# Mutating a minibinder against a protein E-like adhesin domain

The target was a surface-adhesin protein E-like domain-containing protein from Pasteurellaceae, and the binder a 92-residue miniprotein.

Target sequence: MKKLLFVIIGLALSACSTPSQTKDEGVALTPPQKTEKGFIRLSPKSQYYVDGSSIWVDSEKKNLINFDTVINLHRGHHIYTEATDKVSRSIRQHKVLDCQTYRLTHIDSYIYSDFWGQGLVFMPKKQANRSVFLREGSSLGTIGQILCANYYKN

Starting binder sequence: MKKKNSKLYELEKIKDDDRIKLDFFVETSDGDYVFYEIDLFRVDDKTWLAFLLRWDEDSEVIIMSGKVDEDEVEEAIEYFKKIIKEEVKKYE

Modelled complex:
């Protein structure tokens, strides 16, 4: 009698109650504790950095400061088809700061096999921008003020 | 005076065969903005790499990530939307 009730409810339905948010949870990573030379940590809440060596200004658009941010990942996934032993370890993002408006635009994201935005790269074919106006007192706002003072001579 | 509205706005940024990107934002009761993003990168014919992230002018945090089979992409997106909706409630 009790077995008949289990058949009706079905343990298979109970097994399907496991969250299926992702099929592959990947490889747990330990991001480096020591900040790499030339990098500036932006947030104690995350592994989020500016790559100080990535800064450049287009000679035709002198108000636009280009630089990269890097996120060191806590979880990596096998996504490199030509190097199946490699996992994603960091995301490098190209940012553009307009020193006239303090608008920061996120241009691209590239997924790297080594920490600090290094190693093999997975480059998406399509990009889409997102923007924020930097606020005084924010971490990126402070970096923005420093970048504009050093690279934008107005 | 009762402030309960933290409206979640959604923008489809990319939806094609190689990339799916959905942006969300909510205005907090303090007048600040918090952003969420569901970002899927096609790895091969069968597999996507999916991210759920939260960002603002101070931080960018990967909330969840994983590989997702082609036939489960819509289910994964809906699951990530559920997580975003749960997080948005804390701004009410």
């Amino acid at each position: 009698m009790k077995k008949l009730l289990f058949v009706i409810i079905g343990l298979a339905l109970s097994a399907c109650s496991t969250p299926s948010q992702t099929k592959d949870e990947g490889v747990a990573l330990t991001p480096p504790q020591k900040t790499e030379k030339g990098f500036i940590r932006l947030s104690p809440k995350s592994q989020y950095y500016v790559d100080g060596s990535s800064i450049w200004v287009d000679s035709e658009k002198k108000n636009l400061i280009n630089f990269d941010t890097v996120i060191n990942l806590h979880r990596g996934h096998h996504i490199y088809t030509e190097a199946t032993d490699k996992v994603s370890r960091s995301i490098r993002q190209h940012k553009v700061l307009d020193c006239q408006t303090y608008r920061l635009t996120h241009i691209d994201s590239y997924i790297y096999s080594d920490f600090w935005g290094q190693g093999l790269v997975f480059m998406p074919k399509k990009q889409a921008n997102r923007s924020v106006f930097l606020r005084e007192g924010s971490s990126l706002g402070t970096i923005g003020q420093i970048l504009c003072a050093n690279y934008y001579k107005n | 005076m009762k402030k309960k509205n933290s409206k979640l706005y959604e923008l489809e940024k990319i939806k094609d065969d190689d990339r799916i990107k959905l942006d969300f934002f909510v205005e907090t009761s303090d007048g600040d903005y918090v952003f969420y993003e569901i970002d899927l990168f096609r790895v091969d014919d069968k597999t996507w790499l999916a991210f759920l992230l939260r960002w603002d002018e101070d931080s960018e945090v990967i909330i969840m990530s994983g590989k997702v089979d082609e036939d489960e992409v819509e289910e994964a997106i809906e699951y990530f939307k559920k997580i975003i909706k749960e997080e948005v409630k804390k701004y009410e």

The binder's strands and loops lay against a site combining nonpolar target residues (I79, I91, I111, F122) with basic ones (K95, K125, K126, R130, R135). All structures and outcomes here were predicted by computation, and none was measured. Each mutant was compared with the parent sequence, meaning the best design up to that point.

## D18Y

Binder D18, in a loop, formed a salt bridge with target K125. Next to the parent sequence, the D18Y mutant was predicted to bind far worse. No reliable binding arrangement emerged. Tyrosine is bulky and neutral, so the lost charge pair was a plausible cause.

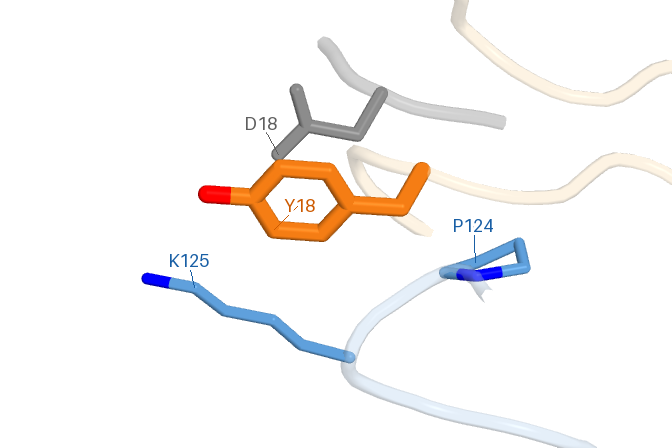
D18Y beside target P124 and K125, with the old side chain gray, the new one orange and target residues blue. Each close-up shows one of several predicted models, with close polar atoms joined by dashes; the discussion ignores those that don't recur across predictions.

## W55N

Binder W55, on strand 4, rested against target R130. With W55N, predicted binding was much poorer, and the complex could not be modelled with confidence. Tryptophan offers arginine a broad aromatic face, which a small amide probably could not replace.

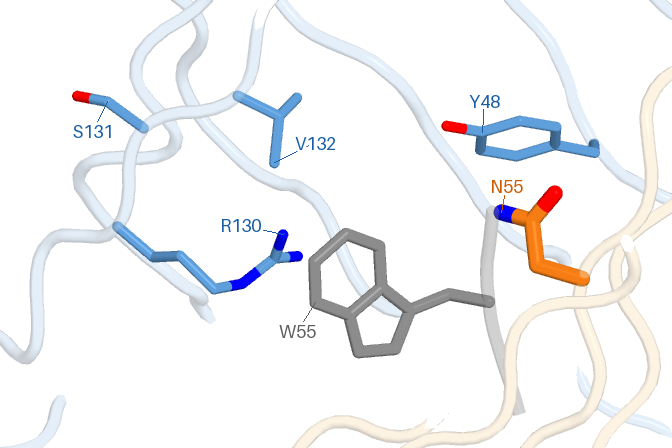
W55N near target Y48, R130 and V132.

## D58E

Binder loop residue D58 touched target S138 and hydrogen-bonded to the backbone of S139. Incorporating D58E reduced predicted affinity. Glutamate kept these contacts and added a hydrogen bond to S139, but the binder shifted, and its K13 and I14 lost contacts along target K126 to N129. A local gain apparently came at a distant cost.

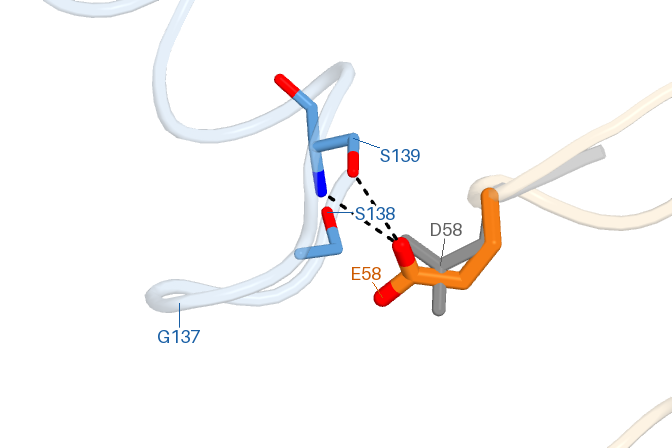
D58E near target S138 and S139.

## D32E + S59I

Binder D32, on strand 3, grazed target R135, while loop residue S59 grazed S43, S46 and Y48. Relative to the parent sequence, D32E + S59I weakened the modelled interaction. E32 found no lasting partner, I59 remained peripheral, and binder E60 lost its salt bridge to target K95. Neither mutation could be blamed individually.

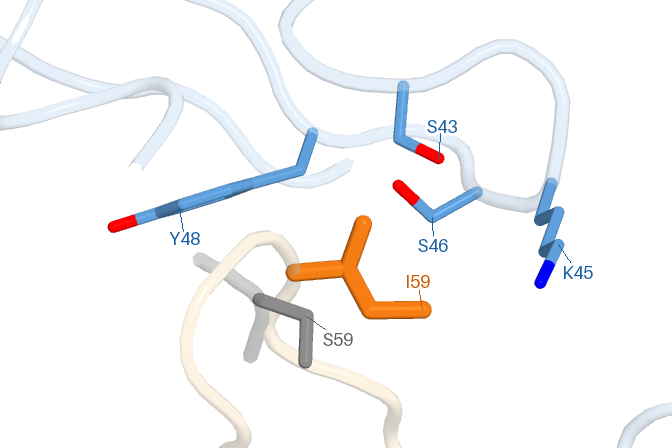
S59I near target S43, S46 and Y48.

## G66A + A76I

Binder G66, on strand 5, lay at the fringe of target H77, and helical A76 only brushed target Q21. The double mutant was predicted to bind better. I76 packed against target K23, A66 lightly touched D24 and H77, and binder R19 gained a salt bridge to target D108, although a few other contacts disappeared. Added packing or a stiffer strand may have helped, but the mutations were not tested separately. Both entered the parent sequence.

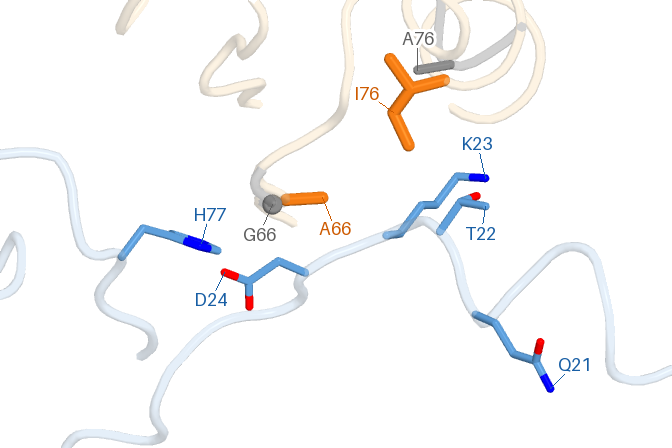
G66A + A76I near target Q21, K23, D24 and H77.

## K67Y

Binder K67, on strand 5, paired its backbone with target D24 and hydrogen-bonded to the backbone of H78. Next to the parent sequence, K67Y was predicted to bind worse. Tyrosine packed against target D24, H77 and I79 but made neither hydrogen bond, suggesting that extra surface contact did not repay their loss.

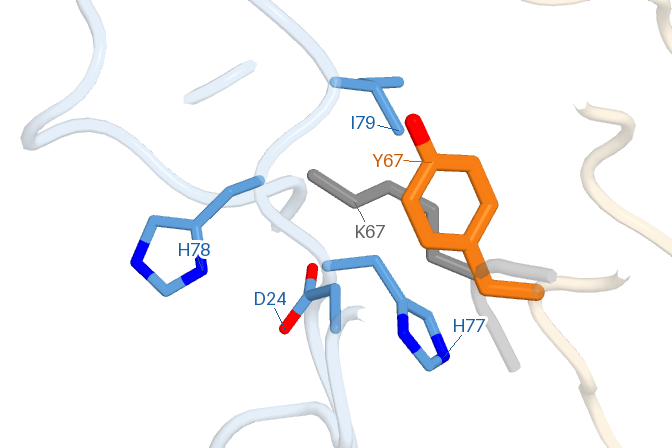
K67Y near target D24, H77, H78 and I79.

## S65L

Binder S65, also on strand 5, hydrogen-bonded to target H77. With S65L, binding was expected to be far poorer, and the model found no dependable placement for the binder. Leucine lacks the hydroxyl and may also have been too large for this spot.

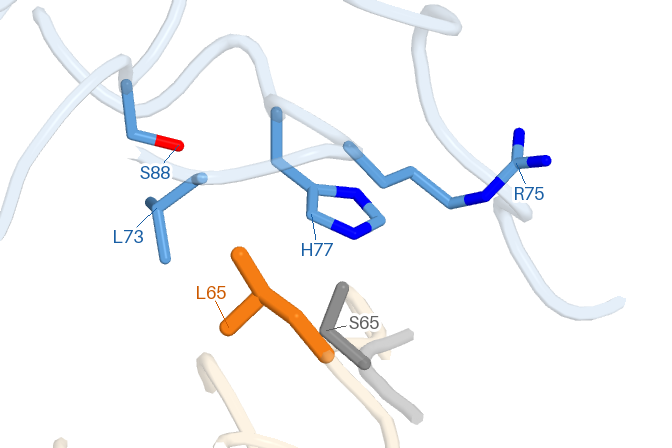
S65L near target L73, R75 and H77.

## L49K

Binder L49, on strand 4, packed against target H77 and I79. Incorporating L49K sharply reduced predicted affinity and left the position of the binder uncertain. A charged amine was probably costly to bury against this largely nonpolar patch.

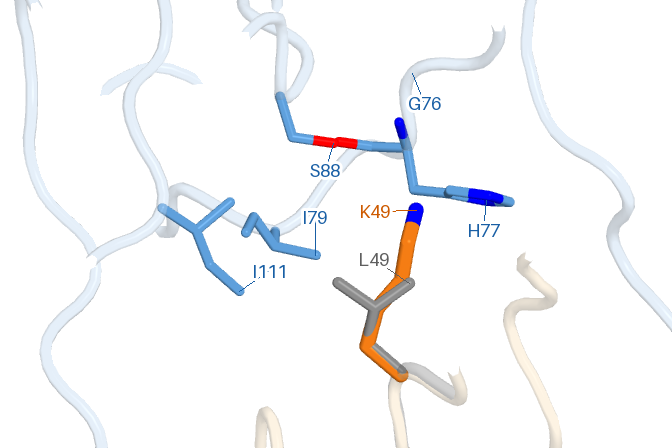
L49K, laid onto the earlier design's pose, near target H77, I79 and I111.

## E60D

Binder E60, on strand 5, packed against target Y48 and I71, hydrogen-bonded to Q93 and formed salt bridges with K95 and R130. Relative to the parent sequence, E60D made the computed interaction weaker. Aspartate kept the packing but lost all these polar links. Its charge was unchanged, so the likely problem was reach.

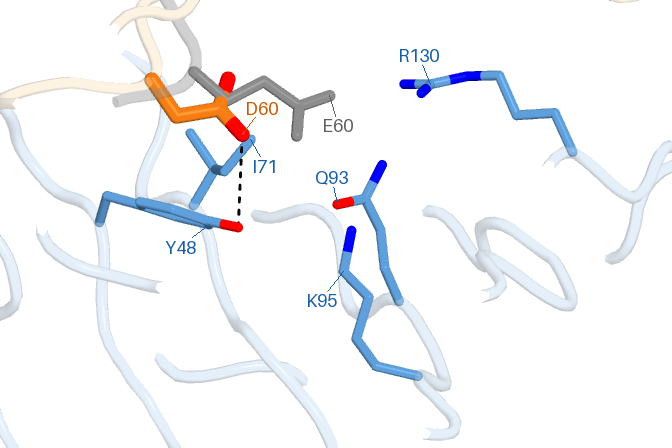
E60D near target Q93, K95 and R130.

## D58R

Binder D58 still touched target S138 and hydrogen-bonded to the S139 backbone. The D58R mutant was predicted to bind worse. Arginine retained only the packing, and neighboring binder E57 lost a backbone hydrogen bond with target L140. Since glutamate had also fared worse, this loop seemed to prefer a short side chain, with charge alone an insufficient explanation.

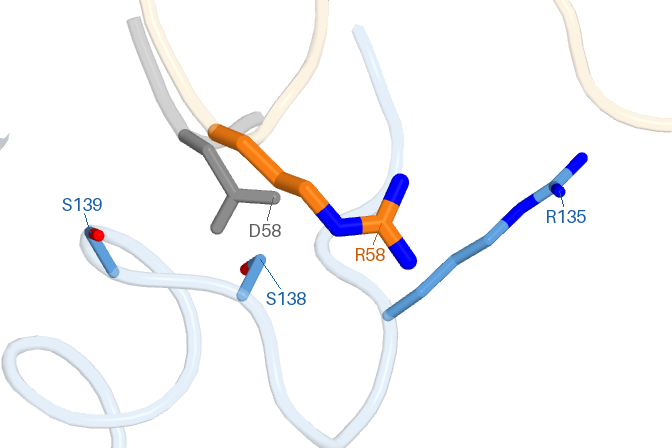
D58R near target R135, S138 and S139.

## K21H + E60Q

Binder K21, on strand 2, packed against target A128 close to the like charge of R130, while binder E60 engaged target Q93, K95 and R130. Next to the parent sequence, this mutant was predicted to bind worse. H21 still touched A128. Q60 made hydrogen bonds with target S46 and Y48 but lost its former polar partners. Losing those links was the likely cost, as with E60D, although K21H may have contributed.

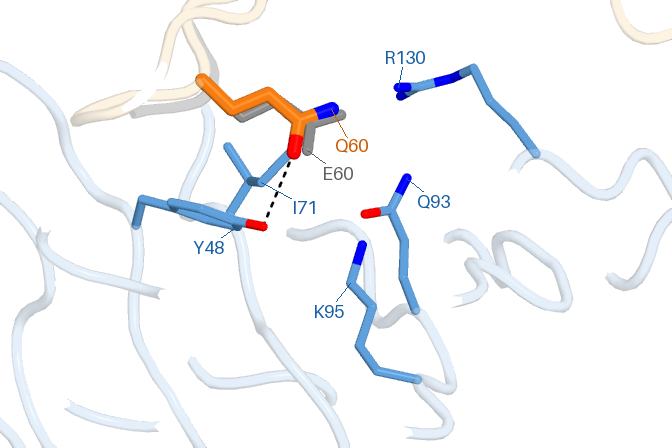
E60Q near target Y48, Q93, K95 and R130.

## K21Q

Binder K21 again began against target A128, with its positive charge near R130. With K21Q alone, predicted binding was better. Glutamine made only light contact with A128, while binder K13 regained a hydrogen bond to the target N129 backbone. Relief of charge repulsion was the probable benefit, and K21Q joined the parent sequence.

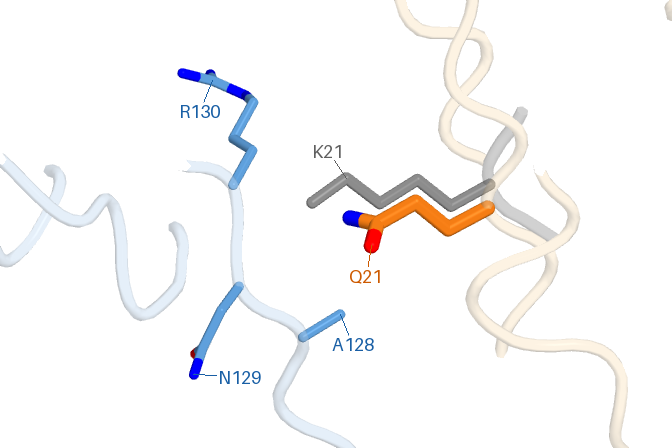
K21Q near target A128, N129 and R130.

## I14V

Binder I14, on strand 1, packed against target K126 and A128. Incorporating I14V left predicted affinity about the same. Valine retained only the K126 contact, suggesting that the extra carbon mattered little. The parent sequence kept isoleucine.

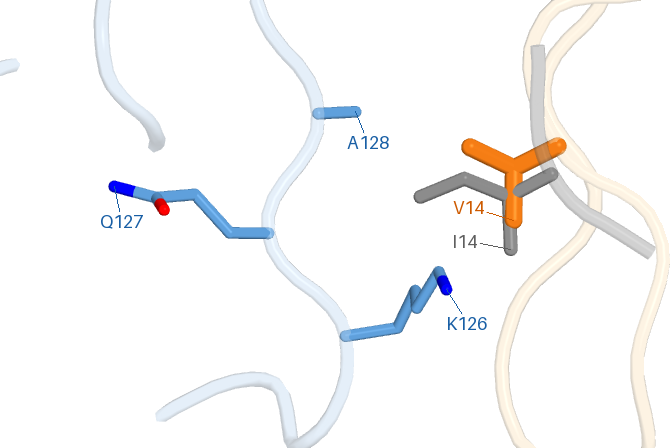
I14V near target K126, Q127 and A128.

## E75R + Y79K

In the binder's helix, E75 brushed target P19 and Y79 had no persistent partner. Relative to the parent sequence, E75R + Y79K made the modelled interaction neither stronger nor weaker. Neither new residue held a contact, which probably explained the tolerance for added positive charge. The pair was not retained.

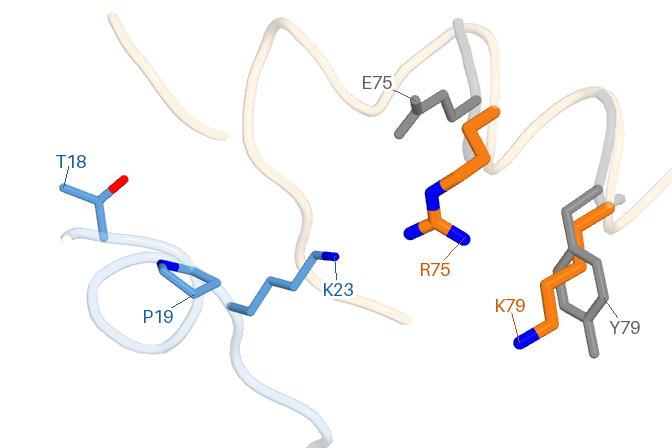
E75R + Y79K near target T18, P19 and K23.

## E57I

Binder loop residue E57 packed against target R135 and S138 and formed a salt bridge with R135. The E57I mutant was predicted to bind worse. Isoleucine kept the packing and reached target V132, but that nonpolar contact apparently did not compensate for the lost charge pair.

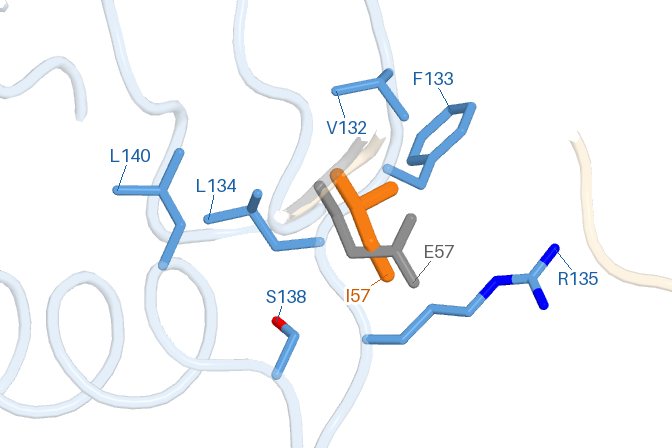
E57I near target V132, R135 and S138.

## F35G

Binder F35, on strand 3, made only glancing contact with target S131. Next to the parent sequence, F35G was predicted to bind better. Glycine had no lasting target contact, but binder K13 and Q21 now packed against target A128, and Q21 hydrogen-bonded to its backbone. Removing the ring may have let the neighboring strands settle closer, although the contacts did not establish this. F35G was retained.

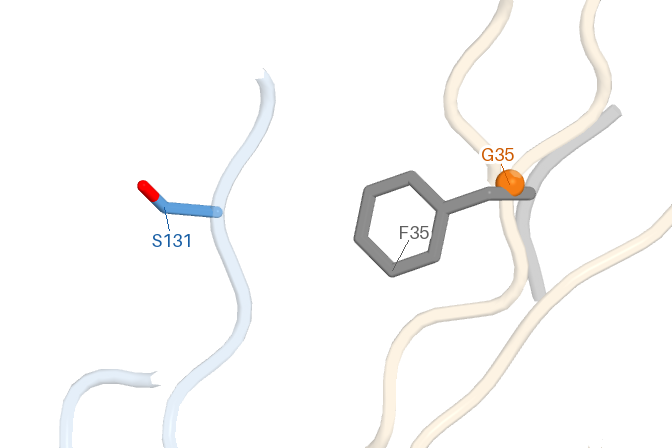
F35G near target S131.

## The final design

The best design carried K21Q + F35G + G66A + A76I. It had a confidently modelled interface and was predicted to bind far better than the starting binder.

Final binder sequence: MKKKNSKLYELEKIKDDDRIQLDFFVETSDGDYVGYEIDLFRVDDKTWLAFLLRWDEDSEVIIMSAKVDEDEVEEIIEYFKKIIKEEVKKYE

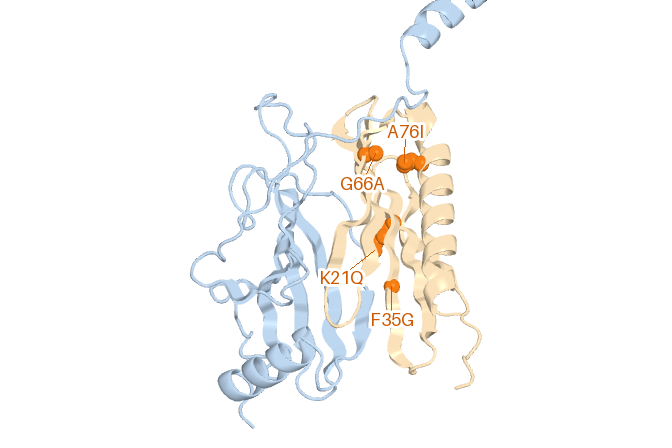
The final complex, with the target pale blue, the binder pale orange and side chains that differ from the start shown as orange spheres.

## What the predictions favored

The predictions favored acidic binder residues facing the target's basic ones: D18 at K125, E57 near R135, and a full-length glutamate at position 60 reaching K95 and R130. They also favored aromatic W55 against target R130 and nonpolar L49 against H77 and I79. Binder F41 and F51 covered the nonpolar patch around target I111, but were never varied.

Hydrogen bonding was best served by keeping binder S65 at target H77, short D58 at S139, and K67 at the D24 and H78 backbones. Near target A128 and R130, neutral glutamine was preferred to lysine at binder position 21. Glycine was preferred to phenylalanine at 35, and A66 with I76 was favored as a pair.

The changes to avoid were placing charge against the nonpolar patch, shrinking W55, altering the reach of D58 or E60, and trading salt bridges or hydrogen bonds for bulk.